The target is a HicB-like antitoxin of toxin-antitoxin system domain-containing protein from Bacillota.

Target sequence: MDKRMYFAVFEPDDESEGYTVTFPDLPGCITEGDSFEEAAANAREALELHLWGMEQDGDDIPTPSKPESITTPPGAFLVPVEAWMDLVRNEMAQQSVNTMVTMPRWLKEAAQQAGINFSQLLQEVVKERLGILDHR

Starting minibinder sequence: MYRLEISMRDENGKRRYVIYEEPLSEEEVEEAIEEAFERYSDMEIISFSLRKVESEESHERLAERVKKLFRRYRRR

Predicted structure:
């Protein structure tokens, strides 16, 4: 599992119970939450998107700083956040493109009655024909 | 110039993404973020990802402005 951990800075919002979240090693990775729990969940999603985008652009991904080397504003604190890169790569690679297919109406109706997921089946067959094996 | 990517959650909790294919200037990023809050008002905007394309200066200043936009529009 390709896991990467970065420290986030959680900064309490003066006017709410929420937090703004940024990553010192990844400037521009920004999120927030209306509670600590929401901010923490959003931080993982934000980290995953940012790292994925860096991979798409071919950027060098910075080495995570040690927590003792990170300076935080008064009242802010560090939270370790872990990204699972193989999961986010799969999610982003599965962003749909519309692909038009045709089939006889009787076949479509029969397949739907059988609960066949056309998109999933098509992808599985395409992967098999390309020699891409899904080993678990 | 900056790459801008936005993550969101729709009314059913499903993740949605807005990915800008071309880099944006600082002004264009701010305009895009304001437009996103208006255009996708039926969704919950979760995060912004800003990546500098040409230089390292400014990213902290832009990130601070984006944080302020997040706070302003999340307050309804």
């Amino acid at each position: 599992m390709d896991k990467r951990m970065y420290f986030a800075v959680f900064e309490p919002d003066d006017e709410s119970e929420g937090y703004t979240v940024t990553f010192p090693d990844l400037p521009g990775c920004i999120t927030e939450g209306d509670s600590f729990e929401e901010a923490a969940a959003n931080a993982r999603e934000a980290l995953e998107l940012h790292l994925w985008g860096m991979e798409q652009d071919g950027d060098d991904i910075p080495t995570p700083s040690k927590p003792e080397s990170i300076t935080t504003p008064p009242g802010a604190f560090l939270v370790p956040v872990e990204a699972w890169m193989d999961l986010v790569r799969n999610e982003m690679a599965q962003q749909s493109v519309n692909t038009m297919v045709t089939m006889p109406r009787w076949l479509k109706e029969a397949a739907q009655q059988a609960g066949i997921n056309f998109s999933q089946l098509l992808q599985e067959v395409v992967k098999e024909r390309l020699g891409i094996l899904d080993h678990r | 110039m900056y790459r801008l990517e936005i993550s969101m959650r729709d009314e059913n909790g499903k993740r949605r993404y807005v990915i800008y294919e071309e880099p944006l200037s600082e002004e264009e990023v701010e305009e895009a973020i304001e437009e996103a809050f208006e255009r996708y008002s039926d969704m919950e905007i979760i995060s912004f990802s800003l990546r500098k394309v040409e230089s390292e200066e400014s990213h902290e200043r832009l990130a601070e402005r984006v944080k302020k936009l997040f706070r302003r529009y999340r307050r309804r």

All structures and outcomes here are computed predictions, and none has been confirmed by experiment.

## Candidate 1: S49T + R74H

Problem: How does the starting binder respond to S49T in strand 3 and R74H in helix 2?

Solution: Predicted affinity is lower, and the starting design stays. Binder Ser49 originally rests against target Leu49 and hydrogen-bonds to His50, while binder Arg74 forms a salt bridge with target Glu32. The candidate cannot be placed reliably on the target, so any disruption of those contacts is conjecture.

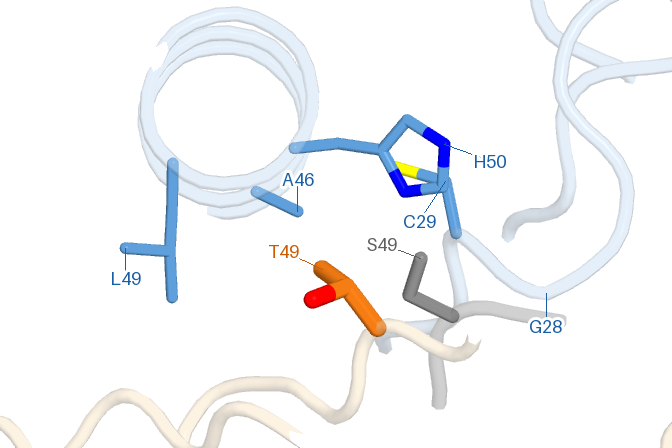
S49T near target Leu49 and His50, with the old side chain gray, the new one orange and target residues blue. Each close-up shows one of several predicted models, with close polar atoms joined by dashes; only those that persist from model to model count as bonds in the text.

## Candidate 2: S47A + H59Y

Problem: What follows from S47A in strand 3 and H59Y in helix 2?

Solution: The pair is predicted to improve binding and is carried forward. Binder Ala47 keeps serine's contact with target Ala46 but drops Thr31. Binder Tyr59 reaches target Gly28 as well as Pro27, which histidine already touched. A better nonpolar match at 47 or broader ring packing at 59 could be responsible.

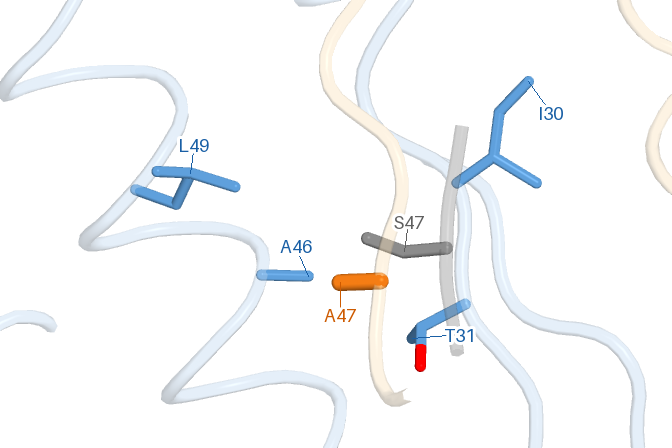
S47A beside target Thr31 and Ala46.

## Candidate 3: E5R + F48V

Problem: What happens with a charge reversal in strand 1, E5R, and a smaller side chain in strand 3, F48V?

Solution: Predicted affinity is much higher, and both swaps are kept. Binder Glu5 touched only target Leu49; Arg5 also lies along target Trp52 and Gly53 and pairs with Asp57, a plausible fit for its long stem and positive tip. Binder Val48 retains the backbone hydrogen bond to target Ile30. The two contributions cannot be separated.

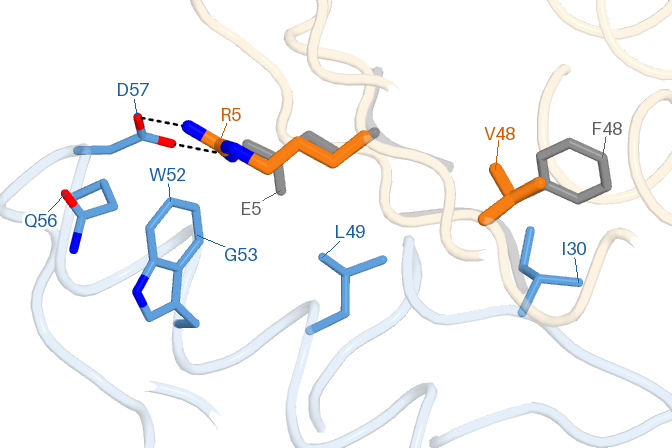
E5R + F48V with target Ile30, Leu49, Trp52, Gly53 and Asp57.

## Candidate 4: R5I + Y59V

Problem: How do branched hydrophobic residues fare in strand 1 and helix 2, with R5I + Y59V?

Solution: They are predicted to impair binding greatly and are dropped. Binder Ile5 touches target Leu49 and Trp52 but cannot make arginine's salt bridge to Asp57. Binder Val59 holds target Pro27 and loses Gly28. Shorter reach and the missing charge may both matter.

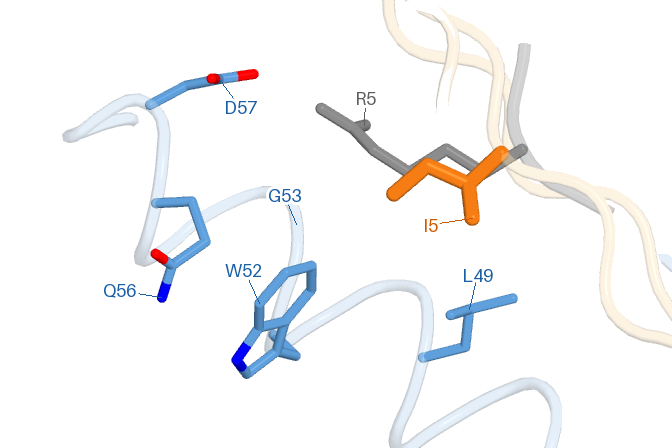
R5I facing target Leu49, Trp52 and Asp57.

## Candidate 5: V18L + I45V

Problem: What do two conservative swaps do, V18L in strand 2 and I45V in strand 3?

Solution: Predicted affinity is higher, making this the best design so far. Neither binder position touches the target consistently, before or after, so direct contacts do not explain the gain.

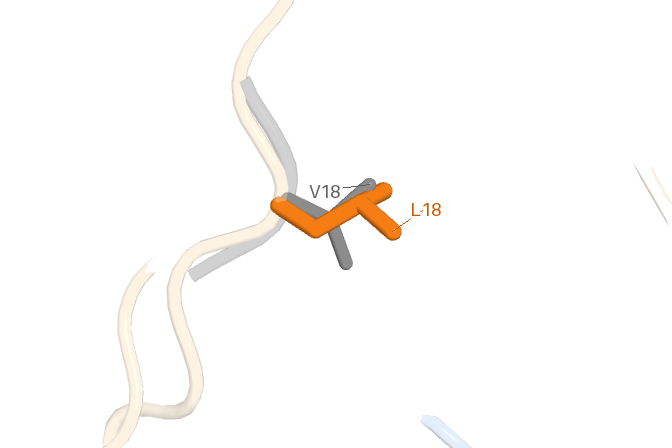
V18L, with the old binder overlaid on the new pose and no target residue near enough to draw.

## Candidate 6: I46V + F70M

Problem: What is the effect of I46V in strand 3 together with F70M in helix 2?

Solution: This candidate has lower predicted affinity and is set aside. Binder Val46 preserves isoleucine's contacts with target Thr31, Asn42 and Glu45. Binder Met70, however, only grazes target Ile30, Thr31 and Glu32, which Phe70 covered. Losing that flat ring seems the likelier cause.

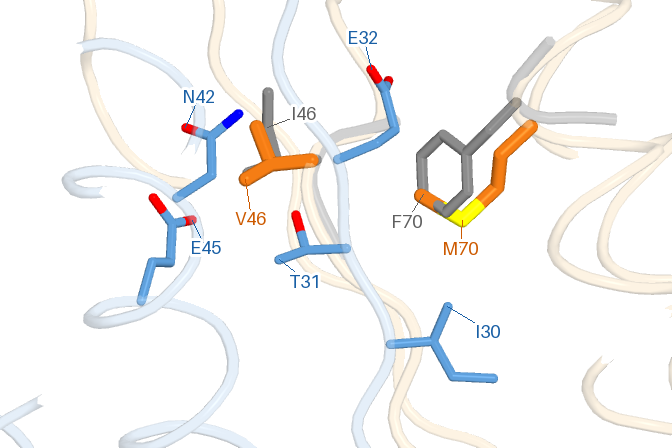
I46V + F70M with target Ile30, Thr31, Glu32, Asn42 and Glu45.

## Candidate 7: E22G + V48F

Problem: What if a loop takes E22G while V48F returns phenylalanine to strand 3?

Solution: Predicted affinity is much lower, so neither swap stays. Binder position 22 has no stable target contact in either form, and position 48 keeps its backbone bond to target Ile30. These contacts leave the drop unexplained, though a preference for valine at 48 would agree with candidate 3.

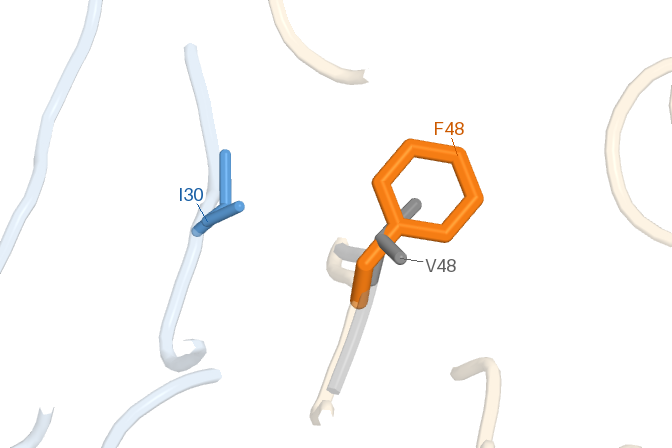
V48F next to target Ile30.

## Candidate 8: Y59R + F70V

Problem: How does helix 2 respond when Y59R + F70V replaces two aromatic rings?

Solution: The swaps are predicted to impair binding severely and are discarded. Binder Arg59 touches target Pro27 but lacks tyrosine's contact with Gly28. Binder Val70 leaves target Ile30 and Thr31 and scarcely reaches Glu32. The helix probably needs the packing those rings supply.

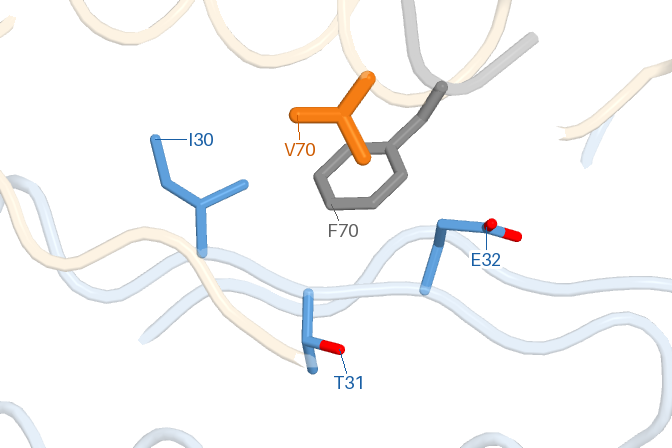
F70V opposite target Ile30, Thr31 and Glu32.

## Candidate 9: E11R + R75N

Problem: What comes of E11R in a loop and R75N near the end of helix 2?

Solution: Predicted affinity is about the same, and the best design so far stands. Neither original residue engages the target steadily. Nor does binder Arg11, and Asn75 merely brushes target Asp34, suggesting that both positions are peripheral.

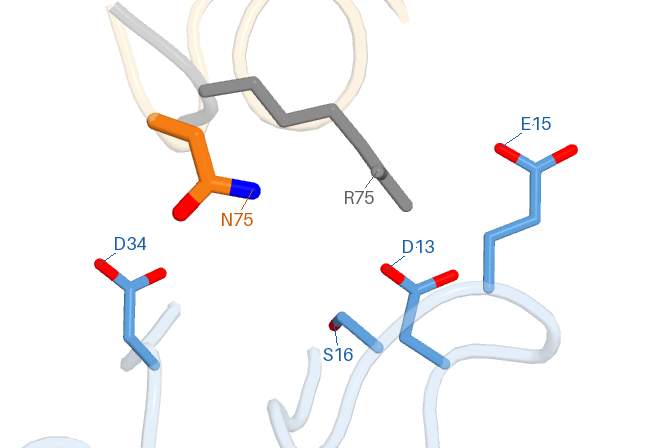
R75N near target Asp13, Glu15, Ser16 and Asp34.

## Candidate 10: R9E + E22L

Problem: Where does R9E in strand 1, joined by the loop swap E22L, take the design?

Solution: To a much lower predicted affinity, so the pair is dropped. Binder Arg9 forms a salt bridge with target Glu45, whereas Glu9 carries the same charge as that partner and finds no lasting contact. Binder position 22 still lacks a steady contact, making the lost bridge the more visible explanation.

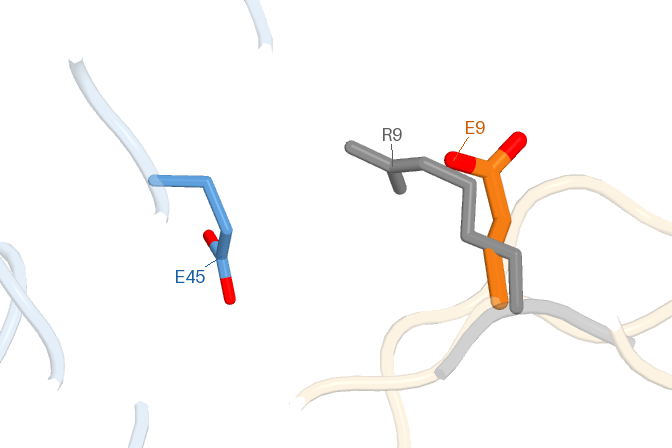
R9E beside target Glu45.

## Candidate 11: D42G + I46S

Problem: How do D42G in a loop and I46S in strand 3 affect the design?

Solution: They are predicted to impair binding and are not kept. Binder Ser46 retains the backbone hydrogen bond with target Thr31 but trades isoleucine's packing against Asn42 and Glu45 for a hydrogen bond to Glu45. That may be a poor exchange. Binder Gly42, like the aspartate before it, has no regular target contact, though it could loosen the loop.

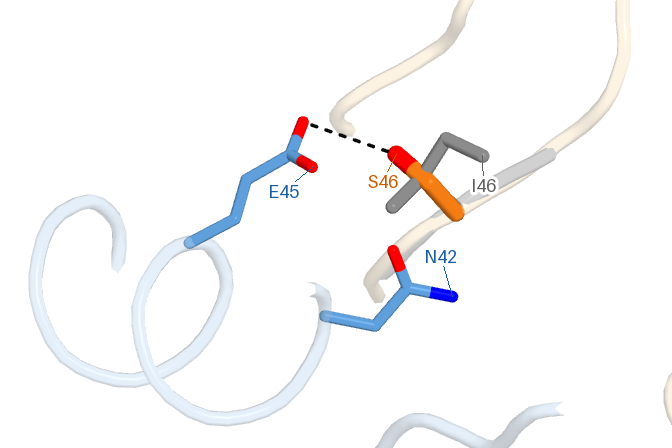
I46S with target Asn42 and Glu45.

## Candidate 12: R5P + V48T

Problem: What results from R5P in strand 1 and V48T in strand 3?

Solution: Predicted affinity is far lower, and the best design so far is unchanged. Binder Pro5 keeps target Leu49 but loses Gly53 and the Asp57 salt bridge. Proline also lacks a backbone NH and may distort the strand. Binder Thr48 maintains the backbone bond to target Ile30, although its added polarity could contribute.

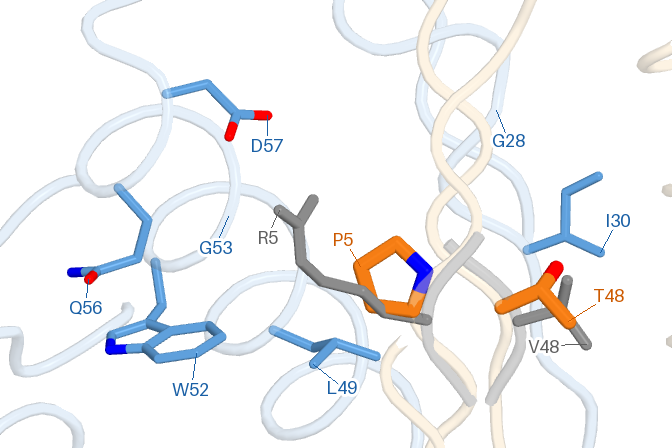
R5P + V48T with target Ile30, Leu49, Gly53 and Asp57.

## Candidate 13: R15K + R51V

Problem: What happens when two arginines change, R15K in strand 2 and R51V in strand 3?

Solution: Together they are predicted to improve binding, and both are carried forward. Binder Lys15 still pairs with target Glu91 and leans on Glu45, but no longer forms a salt bridge with the latter. Binder Val51 gives up arginine's bridge to target Asp59 and only skims His50, Met54 and Asp59. The contacts do not account for the gain, a reminder that more salt bridges need not mean higher predicted affinity.

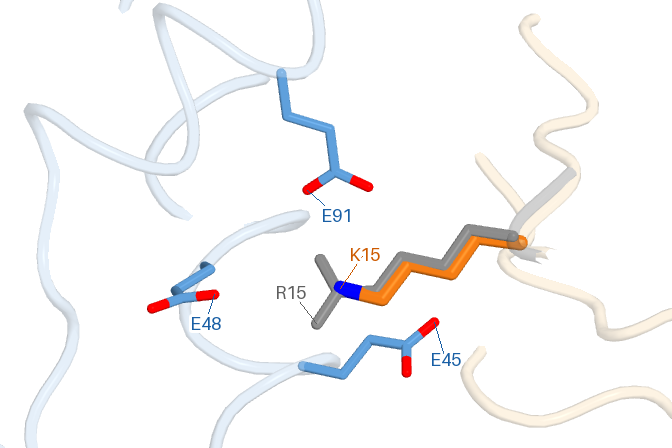
R15K among target Glu45, Glu48 and Glu91.

## Candidate 14: I19R + F70D

Problem: How do new charges fare, with I19R in strand 2 and F70D in helix 2?

Solution: Predicted affinity is much lower, and both are rejected. Binder Asp70 loses the ring's contacts with target Ile30 and Thr31 and puts a negative charge beside Glu32, where repulsion is likely. Binder position 19 only exchanges faint contacts with target Trp52, Val97 and Asn98 for one with Asp57.

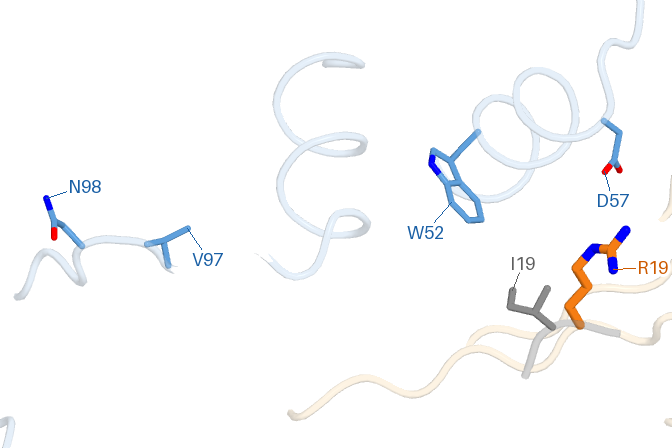
I19R near target Trp52, Asp57, Val97 and Asn98.

## Candidate 15: Y59F + F70L

Problem: What do the hydrophobic replacements Y59F + F70L do in helix 2?

Solution: They are predicted to impair binding greatly and are left behind. Binder Phe59 keeps tyrosine's contacts with target Pro27 and Gly28. Binder Leu70 holds target Thr31 and Glu32 but misses Ile30. This suggests that hydrophobicity alone is insufficient at 70, though the missing hydroxyl at 59 may also count.

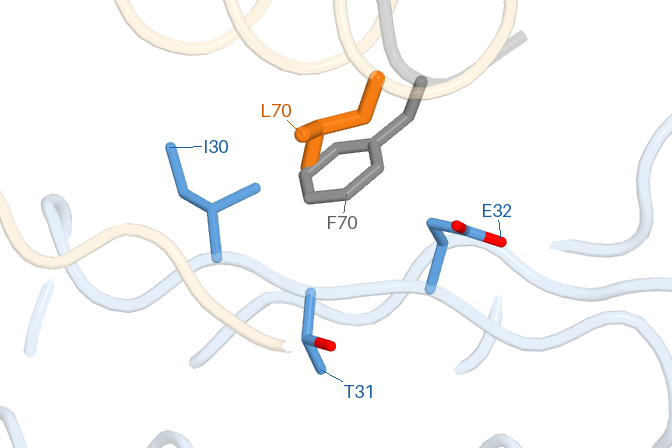
F70L against target Ile30, Thr31 and Glu32.

## Candidate 16: Y17N + K67W

Problem: What if strand 2 loses a ring through Y17N while helix 2 gains one through K67W?

Solution: The result is a far lower predicted affinity, and neither swap stays. Binder Asn17 makes a backbone bond with target Asn98 but forfeits tyrosine's packing against Leu49 and Met92 and its hydrogen bond to Glu91. Binder Trp67 keeps target Thr20 and adds Ile30, while binder Phe70 loses Ile30, perhaps through crowding.

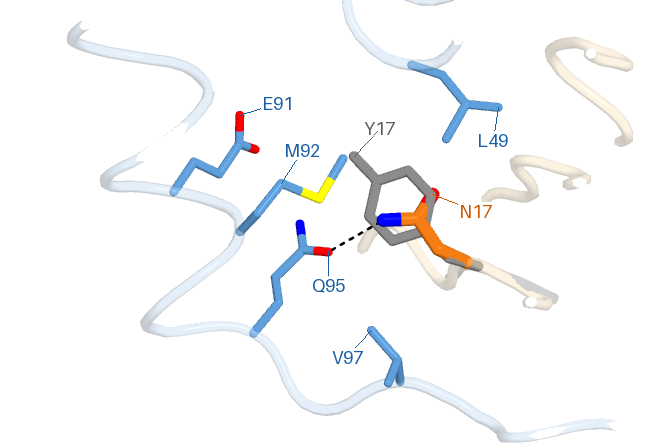
Y17N with target Leu49, Glu91 and Met92.

## Candidate 17: R5E + L18H

Problem: How does R5E, restoring glutamate to strand 1, combine with L18H in strand 2?

Solution: Predicted affinity is much lower, so the best design so far remains. Binder Glu5 touches target Leu49 but loses Gly53 and the salt bridge to Asp57. Binder His18 lacks leucine's faint contact with target Asn98. The charge reversal is the clearest suspect.

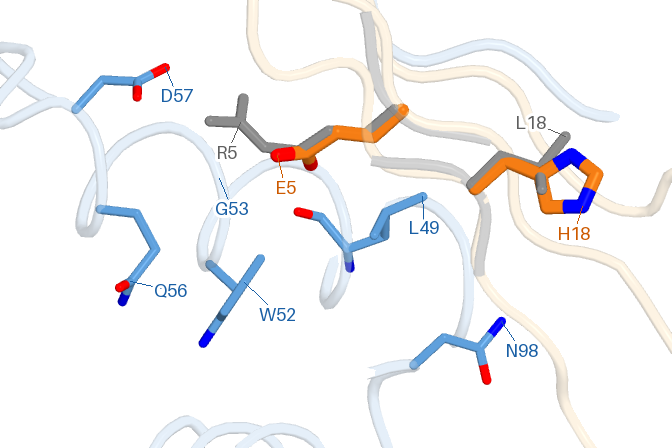
R5E + L18H with target Leu49, Gly53, Asp57 and Asn98.

## Candidate 18: R5E + L50M

Problem: What does R5E do when paired with L50M in strand 3?

Solution: This pair is predicted to impair binding, less severely than the previous one, and is dropped. Binder Met50 reproduces leucine's packing and backbone bond with target Gly28. Binder Glu5 sits near target Asp57, replacing attraction with likely repulsion. Both R5E candidates point toward arginine, while their difference suggests that the accompanying swaps matter too.

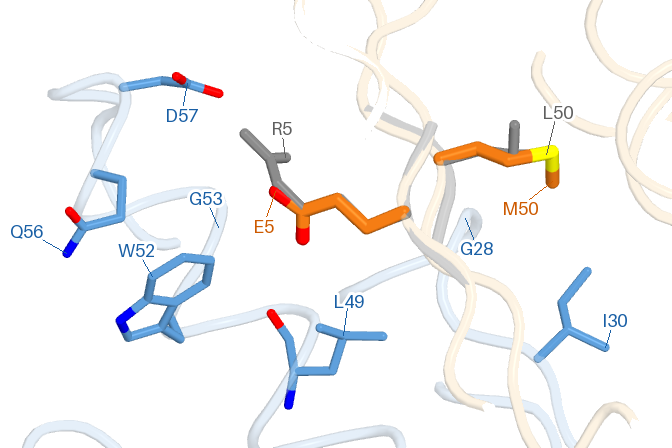
R5E + L50M with target Gly28, Leu49 and Asp57.

## Candidate 19: S7I + Y17T

Problem: What is the outcome of S7I in strand 1 with Y17T in strand 2?

Solution: Predicted affinity is essentially unchanged, and the swaps are not adopted. Binder Ile7 loses serine's hydrogen bond to target Glu45 but still touches it and adds Leu49. Binder Thr17 keeps target Leu49, gives up Met92 and Glu91, and gains a backbone bond with Asn98. Gains and losses may cancel.

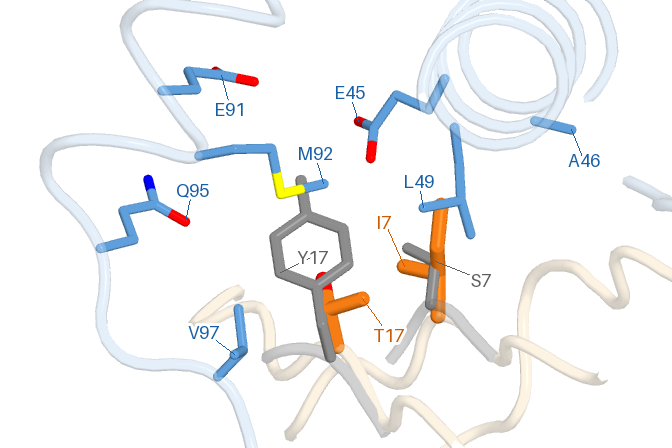
S7I + Y17T with target Glu45, Leu49, Glu91 and Met92.

## The final design

Candidate 13 is the overall best, with a confidently modelled interface and much higher predicted affinity than the start. It carries E5R + R15K + V18L + I45V + S47A + F48V + R51V + H59Y.

Final sequence: MYRLRISMRDENGKKRYLIYEEPLSEEEVEEAIEEAFERYSDMEVIAVSLVKVESEESYERLAERVKKLFRRYRRR

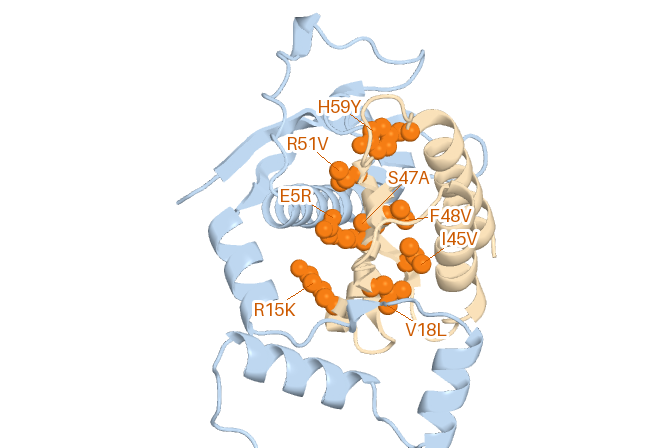
The final complex, with the target pale blue, the binder pale orange and side chains that differ from the start as orange spheres.

## What this target wants

Every candidate changes two residues, so preferences at single positions are inferences. The predictions favor a binder whose strand 3 pairs with the target, using backbone hydrogen bonds from positions 46, 48 and 50 to target Thr31, Ile30 and Gly28. Along that strand they favor nonpolar Ile46, small Ala47 and Val48, with binder Ser49 hydrogen-bonding to target His50.

On helix 2, they favor aromatic rings: binder Tyr59 against target Pro27 and Gly28, and binder Phe70 across target Ile30, Thr31 and Glu32. Every candidate that replaces Phe70 has lower predicted affinity.

The acidic target surface appears to suit well-placed positive charges, especially binder Arg5 by target Asp57 and binder Arg9 by target Glu45, with binder Lys15 by target Glu91. Binder position 51 can do without its arginine. Binder Tyr17 covers target Leu49 and Met92, although threonine is tolerated there alongside binder Ile7.

The predictions disfavor acidic side chains at binder positions 5, 9 and 70, proline at 5, serine at 46, and phenylalanine or threonine in place of Val48.